User: What chemical problem does this site on a GTP cyclohydrolase from Rhodocyclales pose for a minibinder?

Target sequence: MRITENMLLFWRSHEIYCNWYPSGFVVDGQHFNCGEQWIMHAKASLFGDREIAAKILAEPHARRQKLLGRQVRGFDAAHWNACCEKLAFVGLLEKFRQNPALKAELLASGERLLAEASPDDRIWGIGLEEADPRALDSTQWQGENRLGKILMQVRTNLRASS

Starting binder: MTPEEQAKELLDAFAELLIAVELYLAILASPSEPESERGREFKEFILEYARKRAEEAIERIEEILRRRRRQ

Computed backbone of the complex, before any changes:
């Protein structure tokens, strides 16, 4: 994790912002053990793949949950792209809302720009590693930073309700 | 509370409302429909979730505005 006055860069699974970070929360009466489990379950549910949705809920390991998400039948990339950020927001809101220590840490990030410094992910991350000088200048990012945007939306939402 | 802090509180509540509306519209206007009953129930759950978030945001905005008129 790299923290400046105006920015927080994250990428490791032991950091609270990562979707693989162990974090129990409930949505619609169903328990999830991390953000990845929710997102992959939402994907399977959106496309009506009941078998894969059930396998994801039964799978405790985030890497395997992600691999199961790749097996979702009836997947439509355009449909998923239109919904995925908003569906991720639901789970990430509940992750931080239902875990007070995580909520407190997210709110303590203040007004910093939150960014996933993943060199290989240009959609959910910035497409740059944490040590890259360009990572500190959002105009030079190589990715959309969808995860950072969602986390900042969650931070705003939780601050409004506090 | 300073005028700046009051304005921030209101802006945050409006941002909460906008996020809820965007969620609702994204799910409602999806180009594909789930073929299974469970998939339709999932979509309906998310739409109701978004509606409740929007209602909560509106109530918060109204409460903030009422407080400002009394001060």
């Amino acid at each position: 994790m790299r923290i400046t006055e105006n920015m927080l860069l994250f990428w490791r699974s032991h950091e609270i912002y990562c979707n693989w970070y162990p974090s129990g929360f409930v949505v619609d009466g169903q328990h999830f053990n991390c953000g990845e489990q929710w997102i992959m379950h939402a994907k399977a549910s959106l496309f009506g793949d009941r078998e894969i949705a059930a396998k994801i809920l039964a799978e405790p390991h985030a890497r395997r949950q992600k691999l199961l998400g790749r097996q979702v039948r009836g997947f439509d990339a355009a449909h998923w792209n239109a919904c995925c950020e908003k569906l991720a927001f639901v789970g990430l809101l509940e992750k931080f809302r239902q875990n007070p220590a995580l909520k407190a840490e997210l709110l303590a990030s203040g007004e910093r720009l939150l960014a996933e410094a993943s060199p290989d992910d240009r959609i959910w991350g910035i497409g740059l590693e944490e040590a890259d000088p360009r990572a500190l200048d959002s105009t030079q990012w190589q990715g959309e930073n969808r995860l950072g945007k969602i986390l900042m939306q969650v931070r705003t939402n939780l601050r409004a309700s506090s | 509370m300073t005028p700046e802090e009051q304005a921030k509180e209101l802006l945050d509540a409006f941002a909460e409302l906008l996020i809820a509306v965007e969620l609702y519209l994204a799910i409602l206007a999806s180009p594909s429909e789930p073929e299974s009953e469970r998939g339709r129930e999932f979509k309906e759950f998310i739409l109701e979730y978004a509606r409740k978030r929007a209602e909560e945001a509106i109530e918060r905005i109204e409460e903030i505005l009422r407080r400002r008129r009394r001060q």

Expert: The site is mostly helical and mixes greasy side chains, such as the target's W38, L87 and V90, with charged ones, such as K86, E94 and R159. The binder's two helices must cover the former while leaving the latter a partner or access to water. Every structure and outcome here is a computed prediction, with no laboratory measurement behind it.

User: What does R53→S in the binder's second helix do?

Expert: It ranks about the same, so the starting design remains the baseline. Arginine lies against the target's L93 and hydrogen-bonds to N157. Serine keeps neither contact, which suggests they are dispensable.

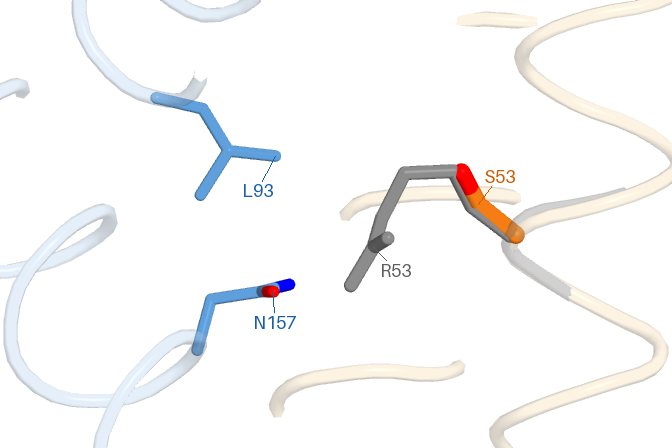
R53→S near the target's L93 and N157, with the old side chain gray, the new one orange and target residues blue. In every panel, a dashed line is a polar contact in that particular model; only those that persist from model to model count as bonds in the text.

User: And S36→N, in the loop between the helices?

Expert: The calculation favors it, making it the new baseline. Serine only grazes the target's G48, whereas the longer asparagine settles against it. Binder R38 also gains a hydrogen bond to target H41, though binder D12 leaves target A160. A closer loop fit may explain the gain.

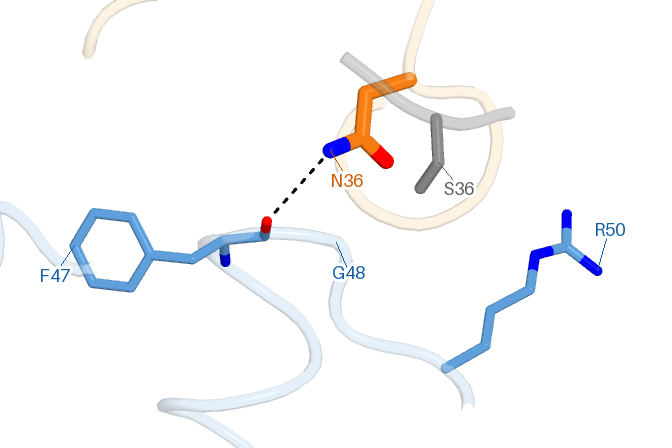
S36→N beside the target's F47, G48 and R50.

User: What about I27→V, N36→S and R38→S together?

Expert: The combination ranks worse and is dropped. In the first helix, valine scarcely reaches the target's C83 and L87, which isoleucine covers. Serine 36 undoes the previous gain at target G48, and serine 38 keeps target R50 but loses H41 and G48. The cost cannot be assigned to one mutation.

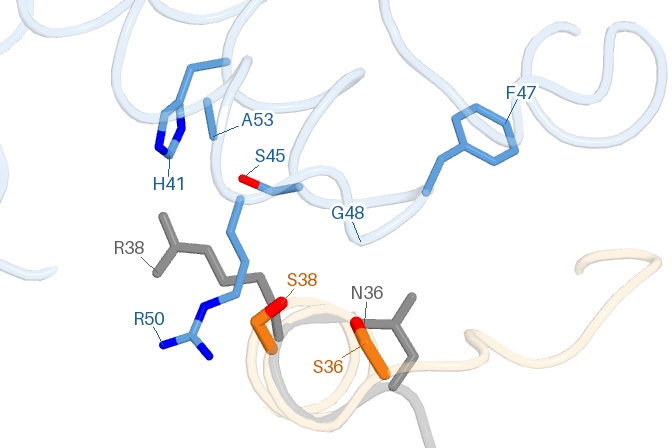
R38→S and N36→S near the target's H41, G48 and R50.

User: What if R53→E reverses that position's charge?

Expert: The ranking hardly moves, and the baseline stays. Glutamate trades the target's L93 and N157 for a salt bridge with R97, but sits near the like-charged E94. The binder's N36–G48 and R38–H41 contacts with the target also lapse. Gains and losses may cancel.

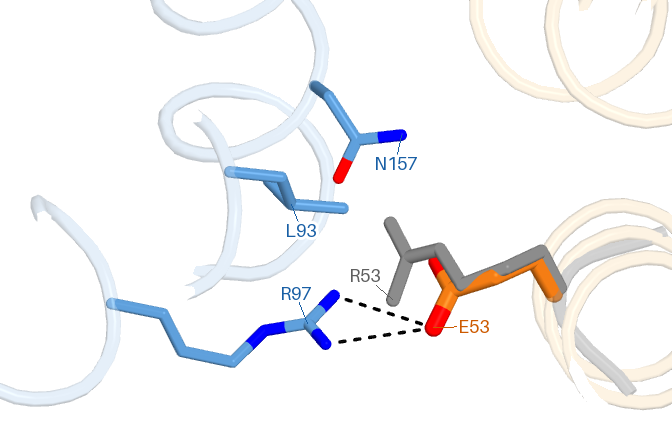
R53→E with the target's L93, R97 and N157.

User: How does G39→A, early in the second helix, fare?

Expert: It ranks better and joins the baseline. Both residues only brush the target's S45, L46 and G48, so contacts don't explain this. Alanine may steady the helix, which flexible glycine tends to loosen.

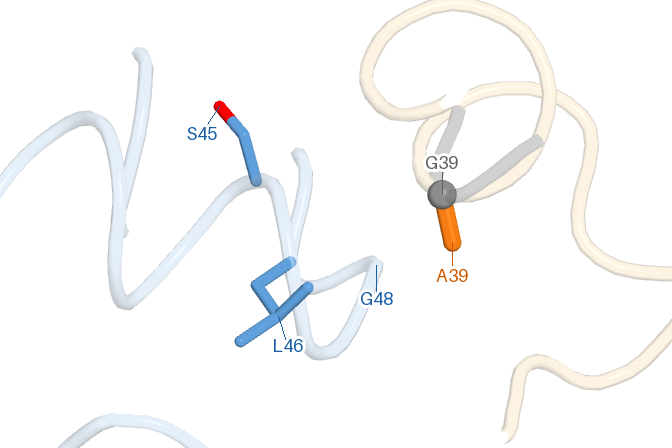
G39→A facing the target's S45, L46 and G48.

User: And Y49→R, midway along that helix?

Expert: It is strongly disfavored and discarded. Tyrosine rests on the target's V90 and E94 and hydrogen-bonds to E94. Arginine touches both and forms a salt bridge with E94, yet other contacts shift: binder I46 loses target W38, D12 loses its salt bridge to target R159, and R53 moves from target L93 to F89. The rigid ring probably seats the helix in a way a flexible, charged chain cannot.

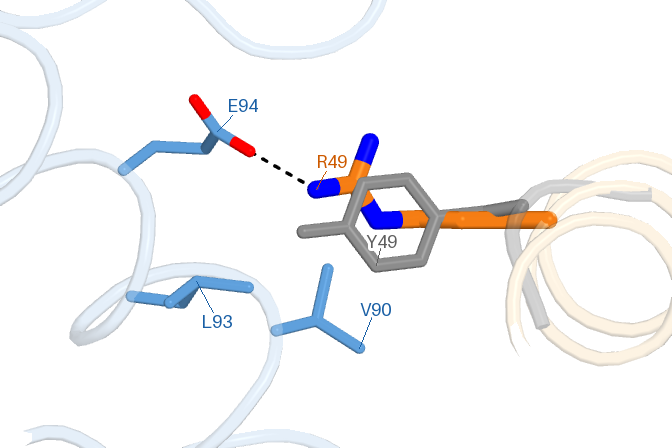
Y49→R against the target's V90, L93 and E94.

User: What happens with R38→Y, I46→M and Y49→P?

Expert: This set ranks far worse, leaving the baseline intact. Beforehand, R38 hydrogen-bonds to the target's H41 and S45, I46 nestles against W38 and L87, and Y49 covers V90 and E94. Afterwards, the binder cannot be placed reliably, so new contacts are unknown. Helix-breaking proline is a plausible culprit, but it is not tested alone.

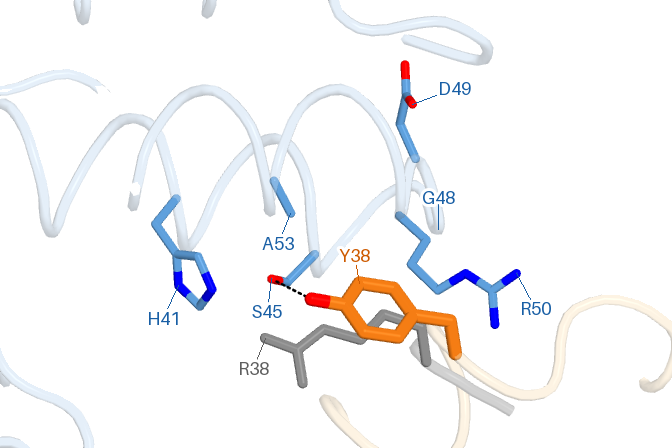
R38→Y near the target's H41, S45 and G48.

User: What about R60→M, further down the second helix?

Expert: The calculation disfavors it, so arginine stays. Both side chains lie against the target's A160 and S161, but methionine cannot donate arginine's hydrogen bond to the A160 backbone. That loss is the likely cost.

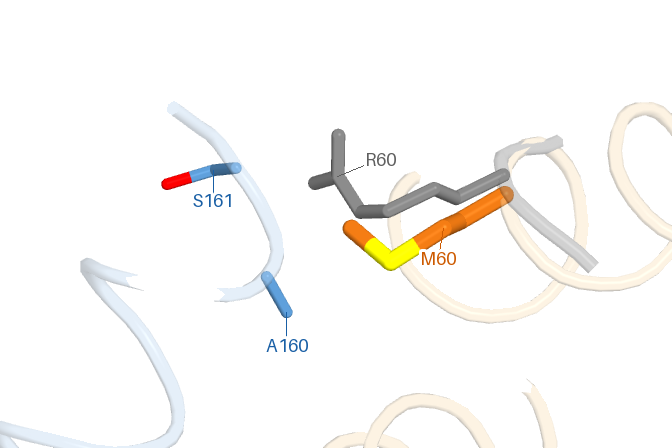
R60→M beside the target's A160 and S161.

User: Does E37→A, at the start of that helix, matter?

Expert: It makes no real difference and is not adopted. Glutamate only skims the target's R50 in this baseline, and alanine has no lasting contact, so there seems little to lose.

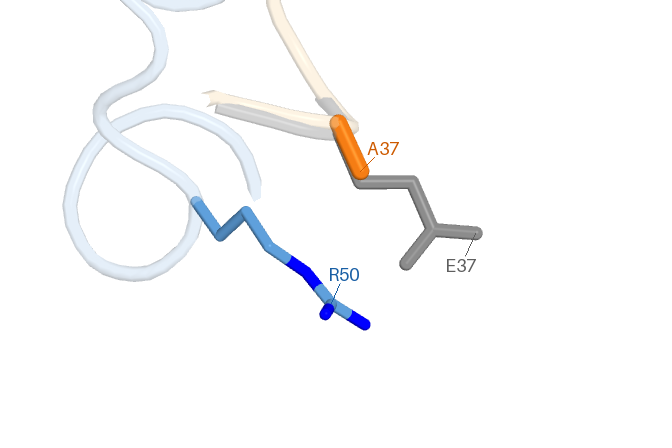
E37→A near the target's R50.

User: How about A15→I, I19→T and R53→Y?

Expert: Together they rank worse and are set aside. In the first helix, isoleucine 15 loses alanine's faint touch on target T156, while threonine 19 keeps target F89 but loses Q153. Tyrosine 53 swaps target L93 for F89 and still hydrogen-bonds to N157. Binder D12's salt bridge to target R159 also goes. Poorer hydrophobic cover at position 19 could matter, though no variant isolates it.

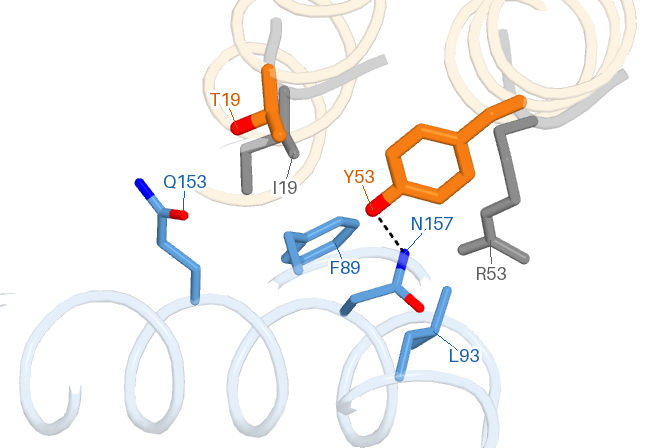
R53→Y and I19→T with the target's F89, L93, Q153 and N157.

User: And D12→W, in the first helix?

Expert: It ranks level with the baseline, which stands. Tryptophan keeps the target's T156 and A160 and leans on R159 where aspartate forms a salt bridge. Binder K8 loses both its pairing with target E111 and its like-charge proximity to R159. Broader packing may offset the lost ion pairs.

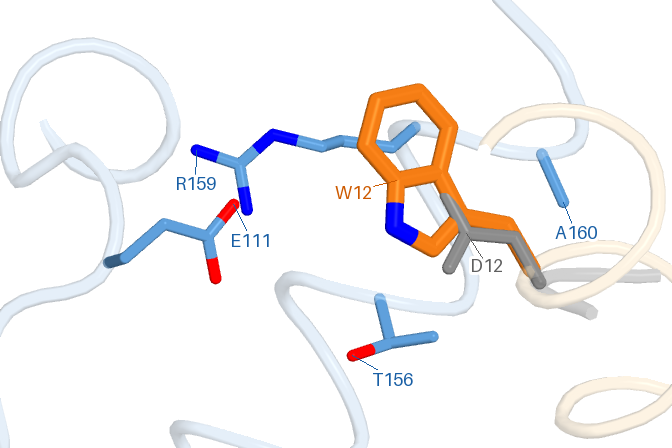
D12→W among the target's E111, T156, R159 and A160.

User: What does I27→L do?

Expert: The calculation has no clear preference, so isoleucine remains. Leucine replaces firm contact with the target's C83 and L87 with light contact with L46 and L87. A hydrophobic residue of the same size apparently suffices.

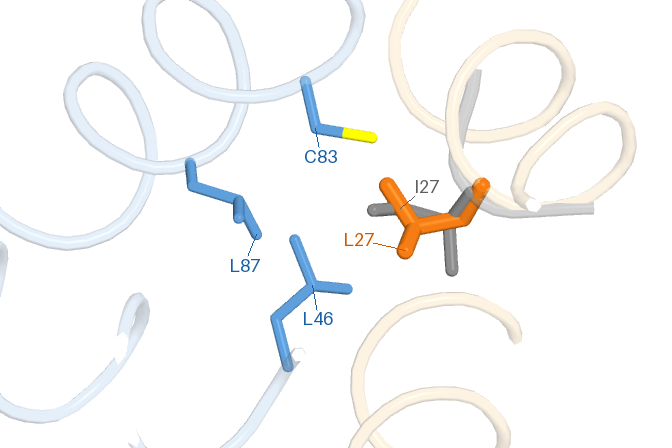
I27→L near the target's L46, C83 and L87.

User: What about L23→V, R38→G and R53→E?

Expert: The trio is favored and becomes the baseline. In the first helix, valine keeps the target's K86 but releases V90. Glycine gives up arginine's hydrogen bonds to target H41 and S45, and glutamate again leaves target L93 and N157 to pair with R97, near E94. Binder N36 shifts its hydrogen bond from the backbone of target G48 to that of F47, and binder E16 moves from target N157 to A160. R53→E alone is neutral on an earlier baseline, and the others are never isolated, so the credit belongs to the set.

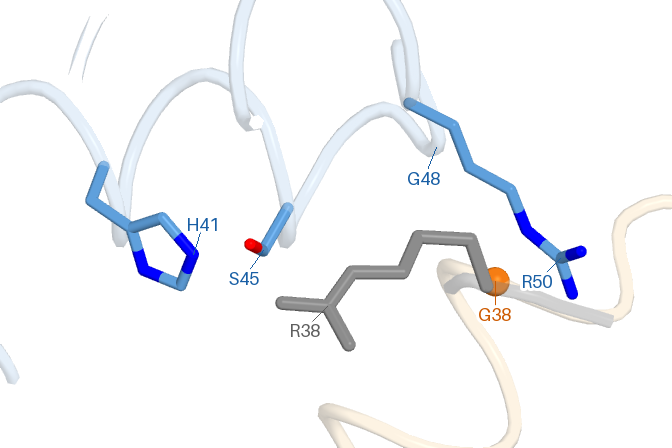
R38→G beside the target's H41, S45, G48 and R50.

User: And A15→E?

Expert: Its rank is essentially unchanged, and it is not carried forward. Glutamate lies against the target's T156, which alanine hardly reaches, but the extra contact brings no evident benefit.

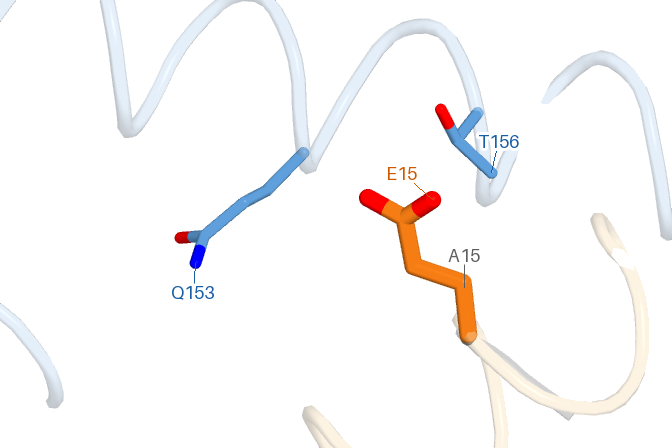
A15→E near the target's Q153 and T156.

User: What about A13→F, nearby in the first helix?

Expert: It is disfavored, so alanine stays. Phenylalanine turns a glancing contact with the target's A160 into close packing, but binder D12 and E16 both lose A160, with E16 returning to target N157. Binder N36 also loses its hydrogen bond to target F47. The bulky ring may push its neighbors out of place.

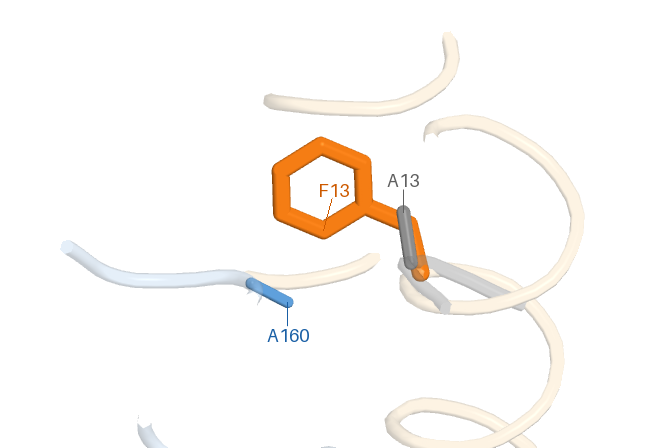
A13→F against the target's A160.

User: And I27→D?

Expert: It ranks far worse and is rejected. Aspartate abandons isoleucine's contacts with the target's C83 and L87, while the binder's D12–R159 salt bridge and N36–F47 hydrogen bond to the target disappear. Since leucine is tolerated, the likely problem is a short, charged side chain facing a greasy patch.

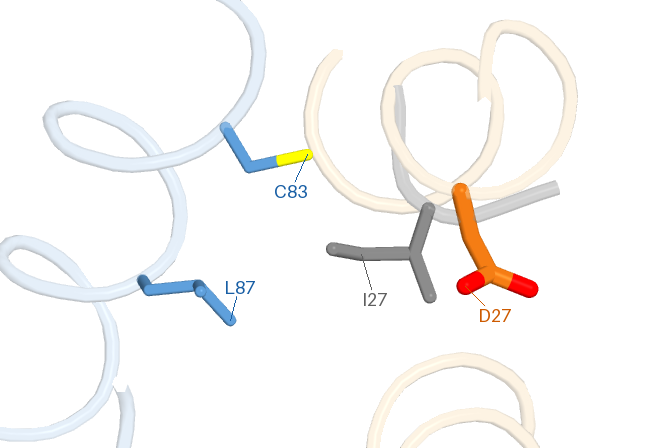
I27→D facing the target's C83 and L87.

User: Which design comes out best overall?

Expert: The one carrying L23→V, S36→N, R38→G, G39→A and R53→E. It ranks far better than the start, and its interface is predicted with confidence.

Final binder: MTPEEQAKELLDAFAELLIAVEVYLAILASPSEPENEGAREFKEFILEYARKEAEEAIERIEEILRRRRRQ

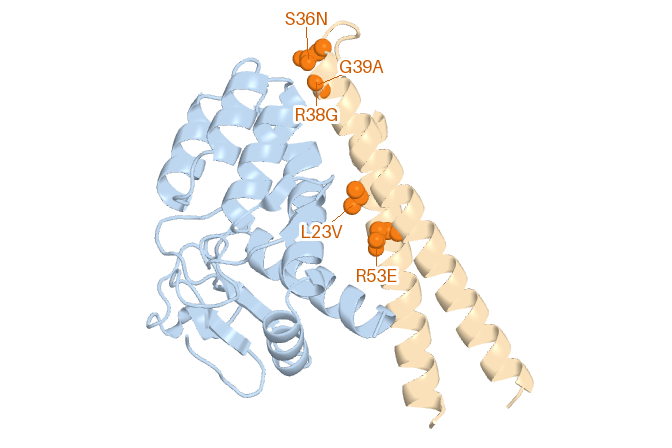
The whole final complex, with the target pale blue, the binder pale orange and side chains that differ from the start as orange spheres.

User: So what does this target want from a binder?

Expert: The predictions favor a hydrophobic center with well-placed polar contacts around it. The clearest preferences in the binder are isoleucine or leucine at 27 for the target's L87 patch, tyrosine at 49 for V90 and E94, and arginine at 60 for the A160 backbone. Binder I19, F42, F45 and I46 add packing, and E22 pairs with target K86, though no step tests these individually.

Around the binder's loop, asparagine at 36 and alanine at 39 are favored. Positions 12, 15, 37 and 53 tolerate the single substitutions tried. The predictions argue against aspartate at 27, bulk at 13, removing the hydrogen-bond donor at 60, and trading the ring at 49 for arginine, even when that adds a salt bridge.